Target: bacterial methionine synthase.

Target sequence: MVKDGLTIVDEYLIPALDVVGRKYERGEIFLPQLIQSAETVKSAFIVIKENMNLEEEKQVSKGKIILATVKGDIHDIGKNIVKIILENYGFDIIDLGKDVPIANIVETAKKENIKLVGLSALMTTTVKSMEDTIKSLRENKVKCKIFVGGAVLNQEYADMIKADYYAKDAQEAVKIAQNLFKDINE

Starting binder sequence: MSEEEEERRERRELRRRLRMILRIQEALADYHEEYLDSLGGGSPEIERQYEEIRELREKIREARAAQ

A model of the two together, with the target as the first chain:
Amino acid sequence: MVKDGLTIVDEYLIPALDVVGRKYERGEIFLPQLIQSAETVKSAFIVIKENMNLEEEKQVSKGKIILATVKGDIHDIGKNIVKIILENYGFDIIDLGKDVPIANIVETAKKENIKLVGLSALMTTTVKSMEDTIKSLRENKVKCKIFVGGAVLNQEYADMIKADYYAKDAQEAVKIAQNLFKDINE
Amino acid sequence: MSEEEEERRERRELRRRLRMILRIQEALADYHEEYLDSLGGGSPEIERQYEEIRELREKIREARAAQ
């Protein structure tokens, strides 16, 4: 039962919320489905509460990641979903927000010795800002890996702007972070 | 590790993921409310969506109380 619950969350609920987040960014709103989902979570808590010895799990930080929506872009719903999911997997997130100046990303990455930066852009016009951010990180010799995401991106565009990774959804972002920090911490 | 210890670990993981789901739902409610605030209000459709947001927040609170 508990393993089935983890599978339902990881394979159904998280992807569904990721899709809902993208729909919200397009102005497509589905509040009744969110209400139903919260009822499902309540029911799941009731079922597992029957095991009364409940201890909170202590998590050791797996690493620090910058997330930013690039300069000129104000879309950050998908980024914030990724943030919440990465935090749940044990990563410390430095969320710079939206419309983030390139200099702020570079300076923060240096100051915090960041190994992974996630950039978001949802407009074709702001993919240029994403490319400029990547170039600036490289020119300033910041030794970080960079993943990119957003509805207007695909693997081909990510390669063209010289990102290290493309994350099509939140689950891909988790895999990228887990693999990178597993290698660093070993 | 005994089967009991592994089952307890899996239950803690599931609870943590369920809390994560509620955090995401709350963030979406916050974004939707901010969007409605930007529209200036007044229409029956906008007021209906505010009511749905309030219902969602109530369900989130109830789920948190059940954990």

All structures and effects on binding described here are computed predictions, not measurements.

## Design 1: A63→E/A65→E

With A63→E/A65→E, the binder was predicted to bind about as well as before. In helix 2, binder E63 kept the alanine's contact with target K42 and also reached F45, while binder E65 found no steady partner. Neither swap was kept.

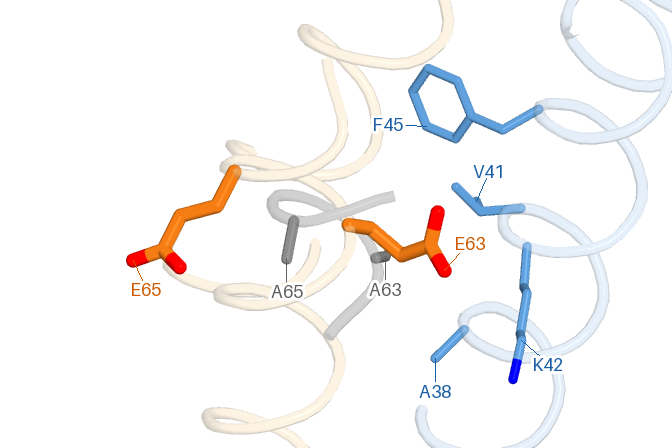
A63→E/A65→E near target K42 and F45, with old side chains in gray, new ones in orange and target residues in blue. Throughout, dashed lines are the polar contacts of just the one model drawn; the discussion ignores those that don't recur across predictions.

## Design 2: L28→F

Modeling suggested that, upon L28→F, the binder lost affinity. In helix 1, the leucine lay against target Y24 and L34, and the larger ring added V20, G21, I77 and I81. These extra contacts did not explain the loss, and the swap was dropped.

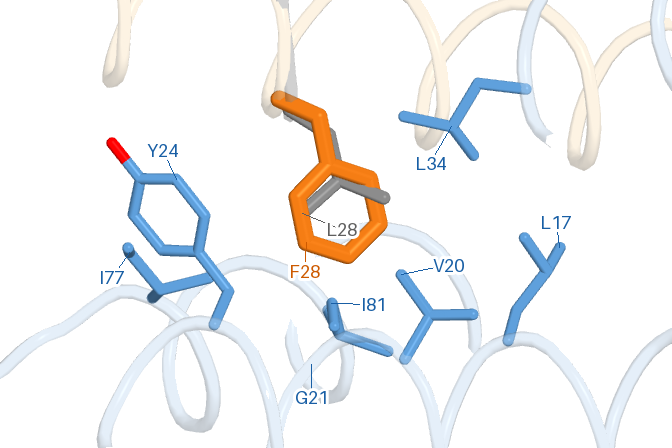
L28→F among target V20, G21, Y24, L34, I77 and I81.

## Design 3: R17→V/M20→N/H32→Y/E52→V

For predicted binding, R17→V/M20→N/H32→Y/E52→V was highly detrimental and was discarded. The binder could no longer be placed reliably. Its R17 had formed a salt bridge with target D10, and its M20 had covered target I14, I84, I85 and N88. Losing that charge pair and largely nonpolar packing may have mattered, but no swap was tested alone.

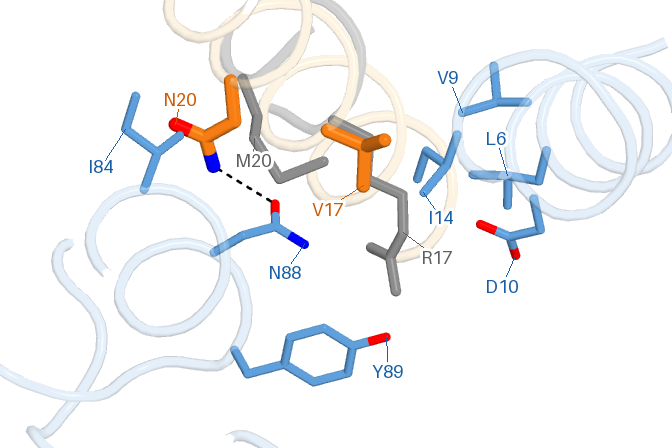
R17→V/M20→N near target D10, I14, I84 and N88.

## Design 4: L14→R/L28→I

Against L14→R/L28→I, the running best remained by far the better predicted binder. The variant's binding position was uncertain. Binder L14 had nestled among target V2, G5, L6 and I48, a nonpolar site that probably suited arginine poorly, although the branched isoleucine at binder position 28 may have contributed.

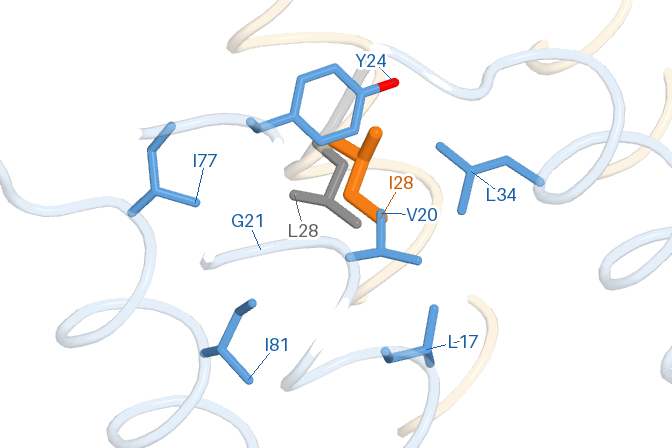
L28→I laid onto the earlier design's pose, near target Y24, L34 and I77.

## Design 5: L28→E

With L28→E, the binder ended up binding worse in the model, so leucine stayed. The glutamate still touched target Y24 and L34, presumably at a cost for bringing charge into greasy surroundings. Binder E10 also lost its salt bridge to target K3, and binder Y31 its hydrogen bond to target N80.

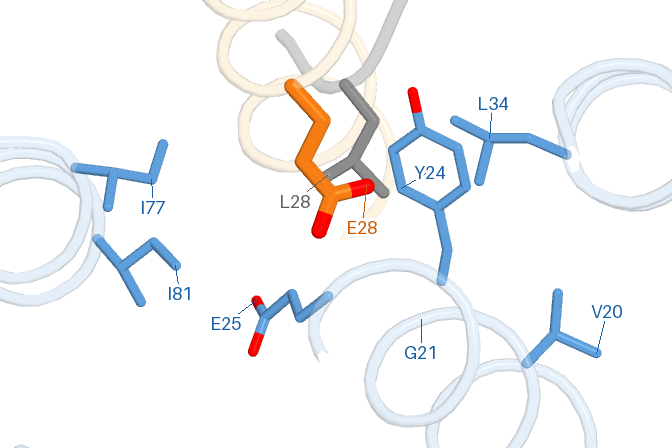
L28→E beside target Y24, E25 and L34.

## Design 6: A27→L

Modeling indicated that A27→L raised the binder's affinity. The helix 1 alanine had only grazed target I84, whereas leucine rested against N80, I81 and I84. The longer nonpolar side chain probably filled unused space over the two isoleucines. This design became the running best.

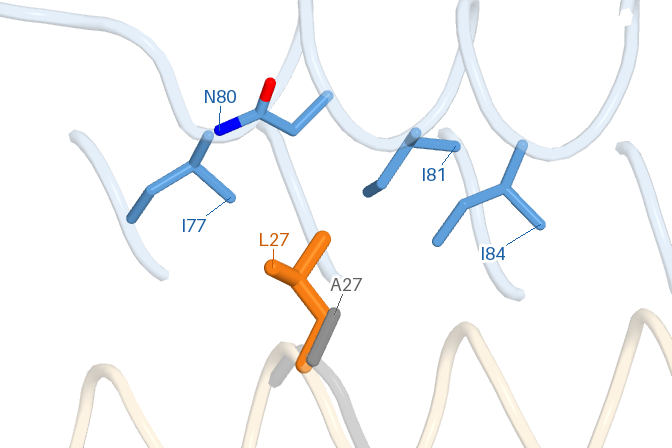
A27→L with target I77, N80, I81 and I84.

## Design 7: I21→V/Y31→D

I21→V/Y31→D was detrimental to predicted binding and was not kept. Binder I21 had touched target V9, L13, L17 and V41, but the shorter valine reached only L17. Binder D31 retained target I77 while losing the tyrosine's hydrogen bonds to Y24, D76 and N80. Either helix 1 change could have been responsible.

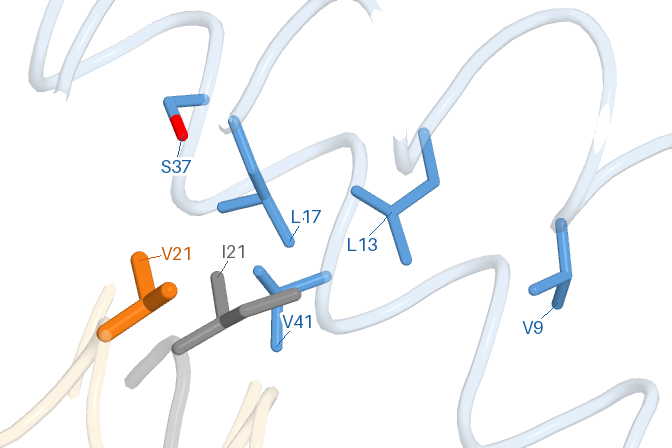
I21→V among target V9, L13, L17 and V41.

## Design 8: R15→L/R17→M/K59→R/Q67→Y

Compared with R15→L/R17→M/K59→R/Q67→Y, the running best was expected to bind better and was retained. Binder M17 gave up the salt bridge to target D10 and the hydrogen bond to Y89, a plausible but unisolated cause. The other positions kept their partners, including the salt bridge from binder 59 to target E39, and binder L15 and Y67 both added target K49.

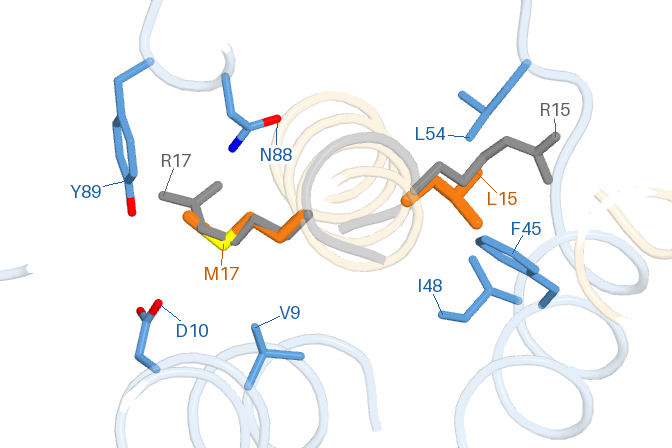
R15→L/R17→M near target D10, F45, I48, L54 and Y89.

## Design 9: R11→L/Y31→D

With R11→L/Y31→D, the binder was predicted to bind better, and both swaps were carried forward. Early in helix 1, binder L11 kept target V2 and M52 and added L54, a nonpolar group well matched to leucine. Binder D31 hydrogen-bonded to target Y24 but lost the bonds to D76 and N80, and sat close to the like charge of D76. The leucine seemed the likelier source of the gain, though it was not tested alone.

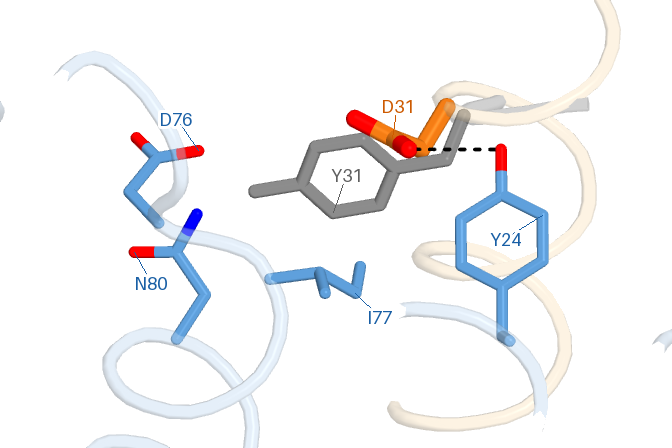
Y31→D with target Y24, D76, I77 and N80.

## Design 10: L28→F

Modeling suggested that L28→F, applied to the new running best, cost much affinity, and it was again dropped. The leucine had contacted target L34 and I77, whereas the ring met only I81. Binder D31 also lost its backbone hydrogen bond to target Y24, so the ring may have fitted awkwardly among these neighbors.

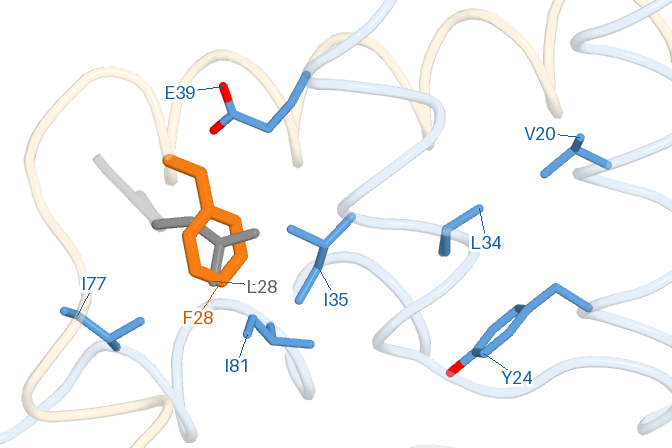
L28→F near target Y24, L34, I77 and I81.

## Design 11: L11→D/R15→M/R17→A/I24→L

For computed binding, L11→D/R15→M/R17→A/I24→L was severely detrimental and was rejected. No dependable arrangement of the complex emerged. The swaps put charge where binder L11 had met target V2, M52 and L54, removed the arginines bonded to target D10 and the L54 and E55 backbone, and reshaped the side chain facing target L17, I81, I84 and I85. Their effects could not be separated.

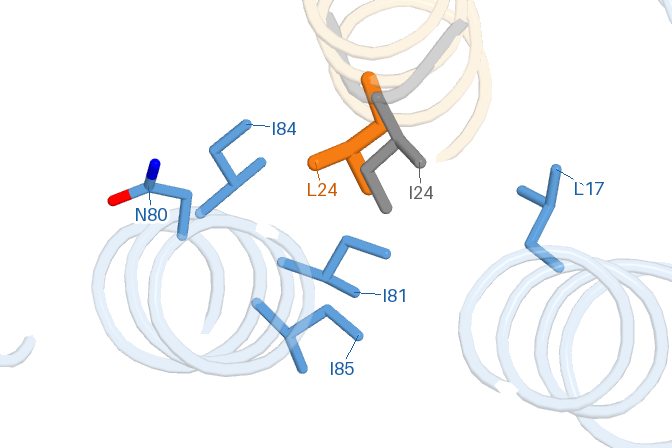
I24→L laid onto the earlier design's pose, near target L17, I81, I84 and I85.

## Design 12: I21→V/Q25→I/L28→F/E52→L

With I21→V/Q25→I/L28→F/E52→L, the running best was outperformed in predicted binding, and all four swaps were adopted. Binder I25 traded a hydrogen bond to target S37 for packing against L34, S37 and A38. Binder F28 now spanned target V20, G21, Y24, L34 and I77. Binder V21 kept target L17 and V41 but lost L13, and binder L52 kept target L31 but lost P32.

Since phenylalanine alone had fared poorly twice, the changes at nearby binder positions 21 and 25 may have accommodated it, or the other swaps may simply have outweighed its cost.

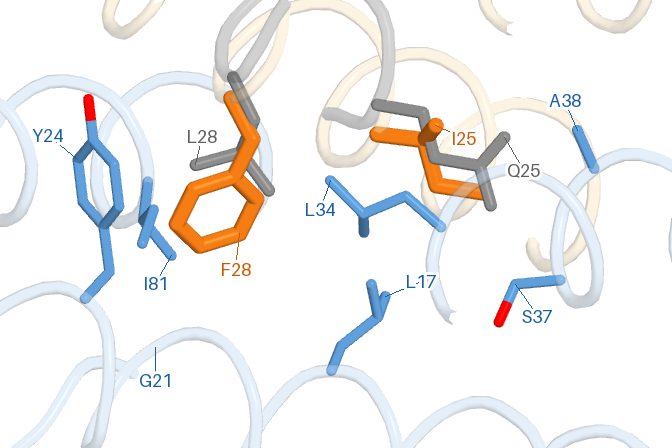
Q25→I/L28→F among target G21, Y24, L34, S37 and A38.

## Design 13: L11→R/L56→V

After L11→R/L56→V, the binder ended up binding far worse in the model, and neither swap was kept. Binder R11 held target V2 but exchanged I48, M52 and L54 for the polar N51. In helix 2, binder V56 still touched target L34 and I35. Lost hydrophobic packing at position 11 was thus the more apparent explanation, without excluding the smaller valine.

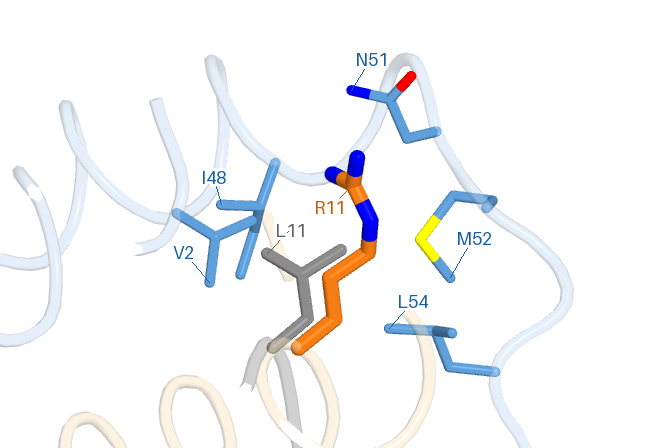
L11→R with target V2, I48, N51, M52 and L54.

## Design 14: L14→Y/R15→W/R23→D/E55→R

Modeling pointed to lower affinity upon L14→Y/R15→W/R23→D/E55→R, and the set was dropped. Both aromatic residues widened their contacts, but binder W15 lost the hydrogen bonds to the backbone of target L54 and E55. Binder D23 lost the salt bridge to target E87, and binder R55 scarcely reached target I35. The added bulk apparently did not compensate.

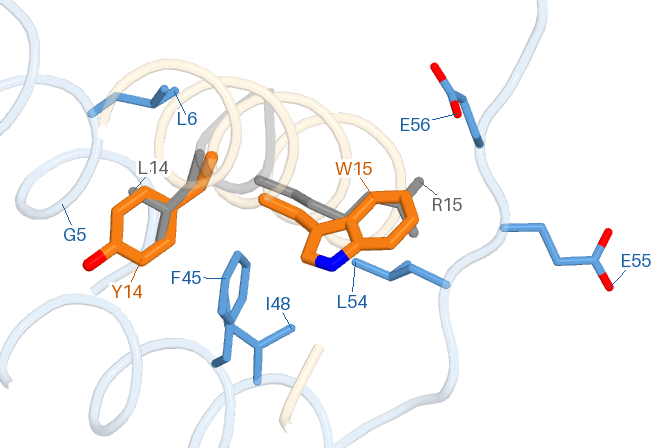
L14→Y/R15→W near target G5, L6, F45, L54 and E55.

## Design 15: A63→L

A63→L was strongly detrimental to predicted binding, so alanine stayed. Near the end of helix 2, the alanine had touched target K42, and leucine added V41 and F45. Farther away, binder H32 lost target I29 and binder E55 lost target I35. The branched side chain may have shifted the helices, although size alone was no explanation, as glutamate had been tolerated in design 1.

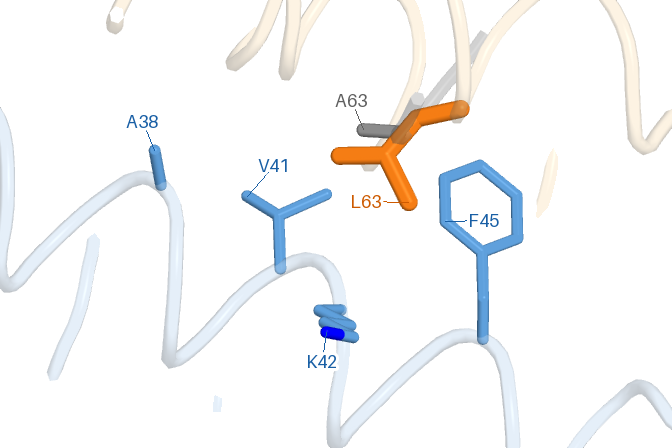
A63→L beside target A38, V41, K42 and F45.

## Design 16: E4→K/E10→L/L14→K/I24→T

Against E4→K/E10→L/L14→K/I24→T, the running best stayed much the stronger predicted binder. Binder K14 only brushed the site where leucine had met target G5, L6 and I48. Binder T24 lost target L17 and hardly reached I84, while binder K4 and L10 had no stable partners. Polar side chains at the hydrophobic positions 14 and 24 were a likely cause, though not an isolated one.

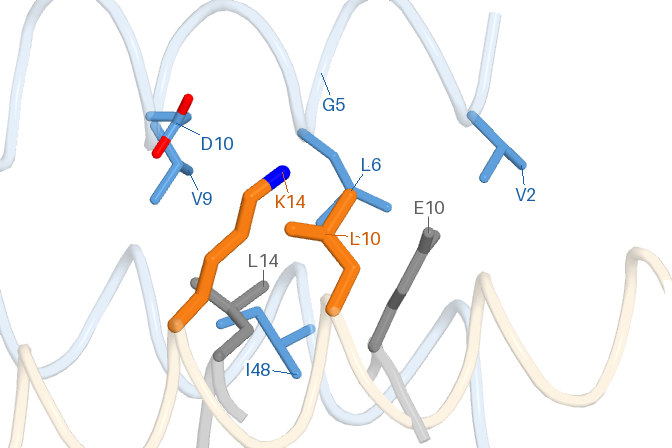
E10→L/L14→K near target V2, G5, L6, D10 and I48.

## Design 17: E10→R/L11→R

With E10→R/L11→R, the binder was predicted to bind far worse, and the pair was rejected. Binder R10 still touched target V2, but binder R11 lost target I48 and M52, and binder R15 lost its hydrogen bonds to the target backbone. Together with design 13, this suggested a preference for leucine over arginine at position 11.

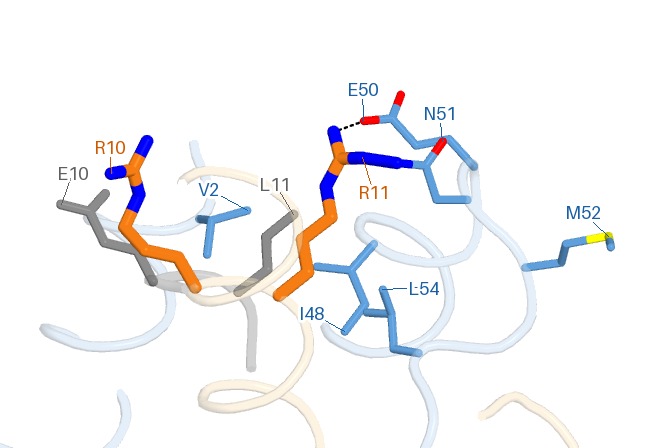
E10→R/L11→R near target V2, I48, N51, M52 and L54.

## The best design and what the predictions favored

Design 12 was the best overall and was predicted to bind far better than the starting binder. It carried R11→L/I21→V/Q25→I/A27→L/L28→F/Y31→D/E52→L.

Final binder sequence: MSEEEEERRELRELRRRLRMVLRIIELFADDHEEYLDSLGGGSPEIERQYELIRELREKIREARAAQ

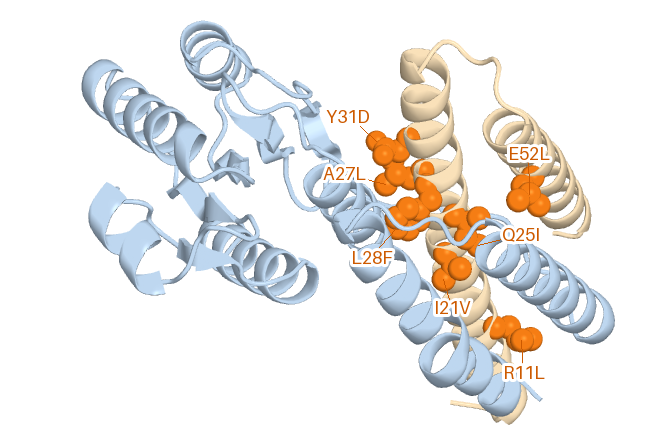
The final complex, with the target in pale blue, the binder in pale orange and side chains that differ from the start as orange spheres.

The predictions favored a long nonpolar face on binder helix 1. Binder L11, L14 and L18 covered the target patch around V2, L6, F45, I48 and M52. Binder M20, V21, I24, I25, L27 and F28 continued across target L17, Y24, L34 and the isoleucines from I77 to I85. Leucine at position 27 was the only gain traced to a single swap, and phenylalanine at 28 was favored only alongside V21, I25 and L52. On helix 2, binder L52, I53 and L56 supplied aliphatic contacts to target L31, L34 and I35.

Around this face, the favored design kept complementary polar groups. Binder R17, R23, K59 and E62 paired with target D10, E87, E39 and K42, respectively, and binder R15 hydrogen-bonded to the target backbone.

The predictions disfavored glutamate at binder position 28 and leucine at 63. They also disfavored combinations that put charge at 11 or 14, put polar residues at 20 or 24, or removed the arginines at 15, 17 or 23. A larger side chain with more contacts was not in itself a sign of better predicted binding.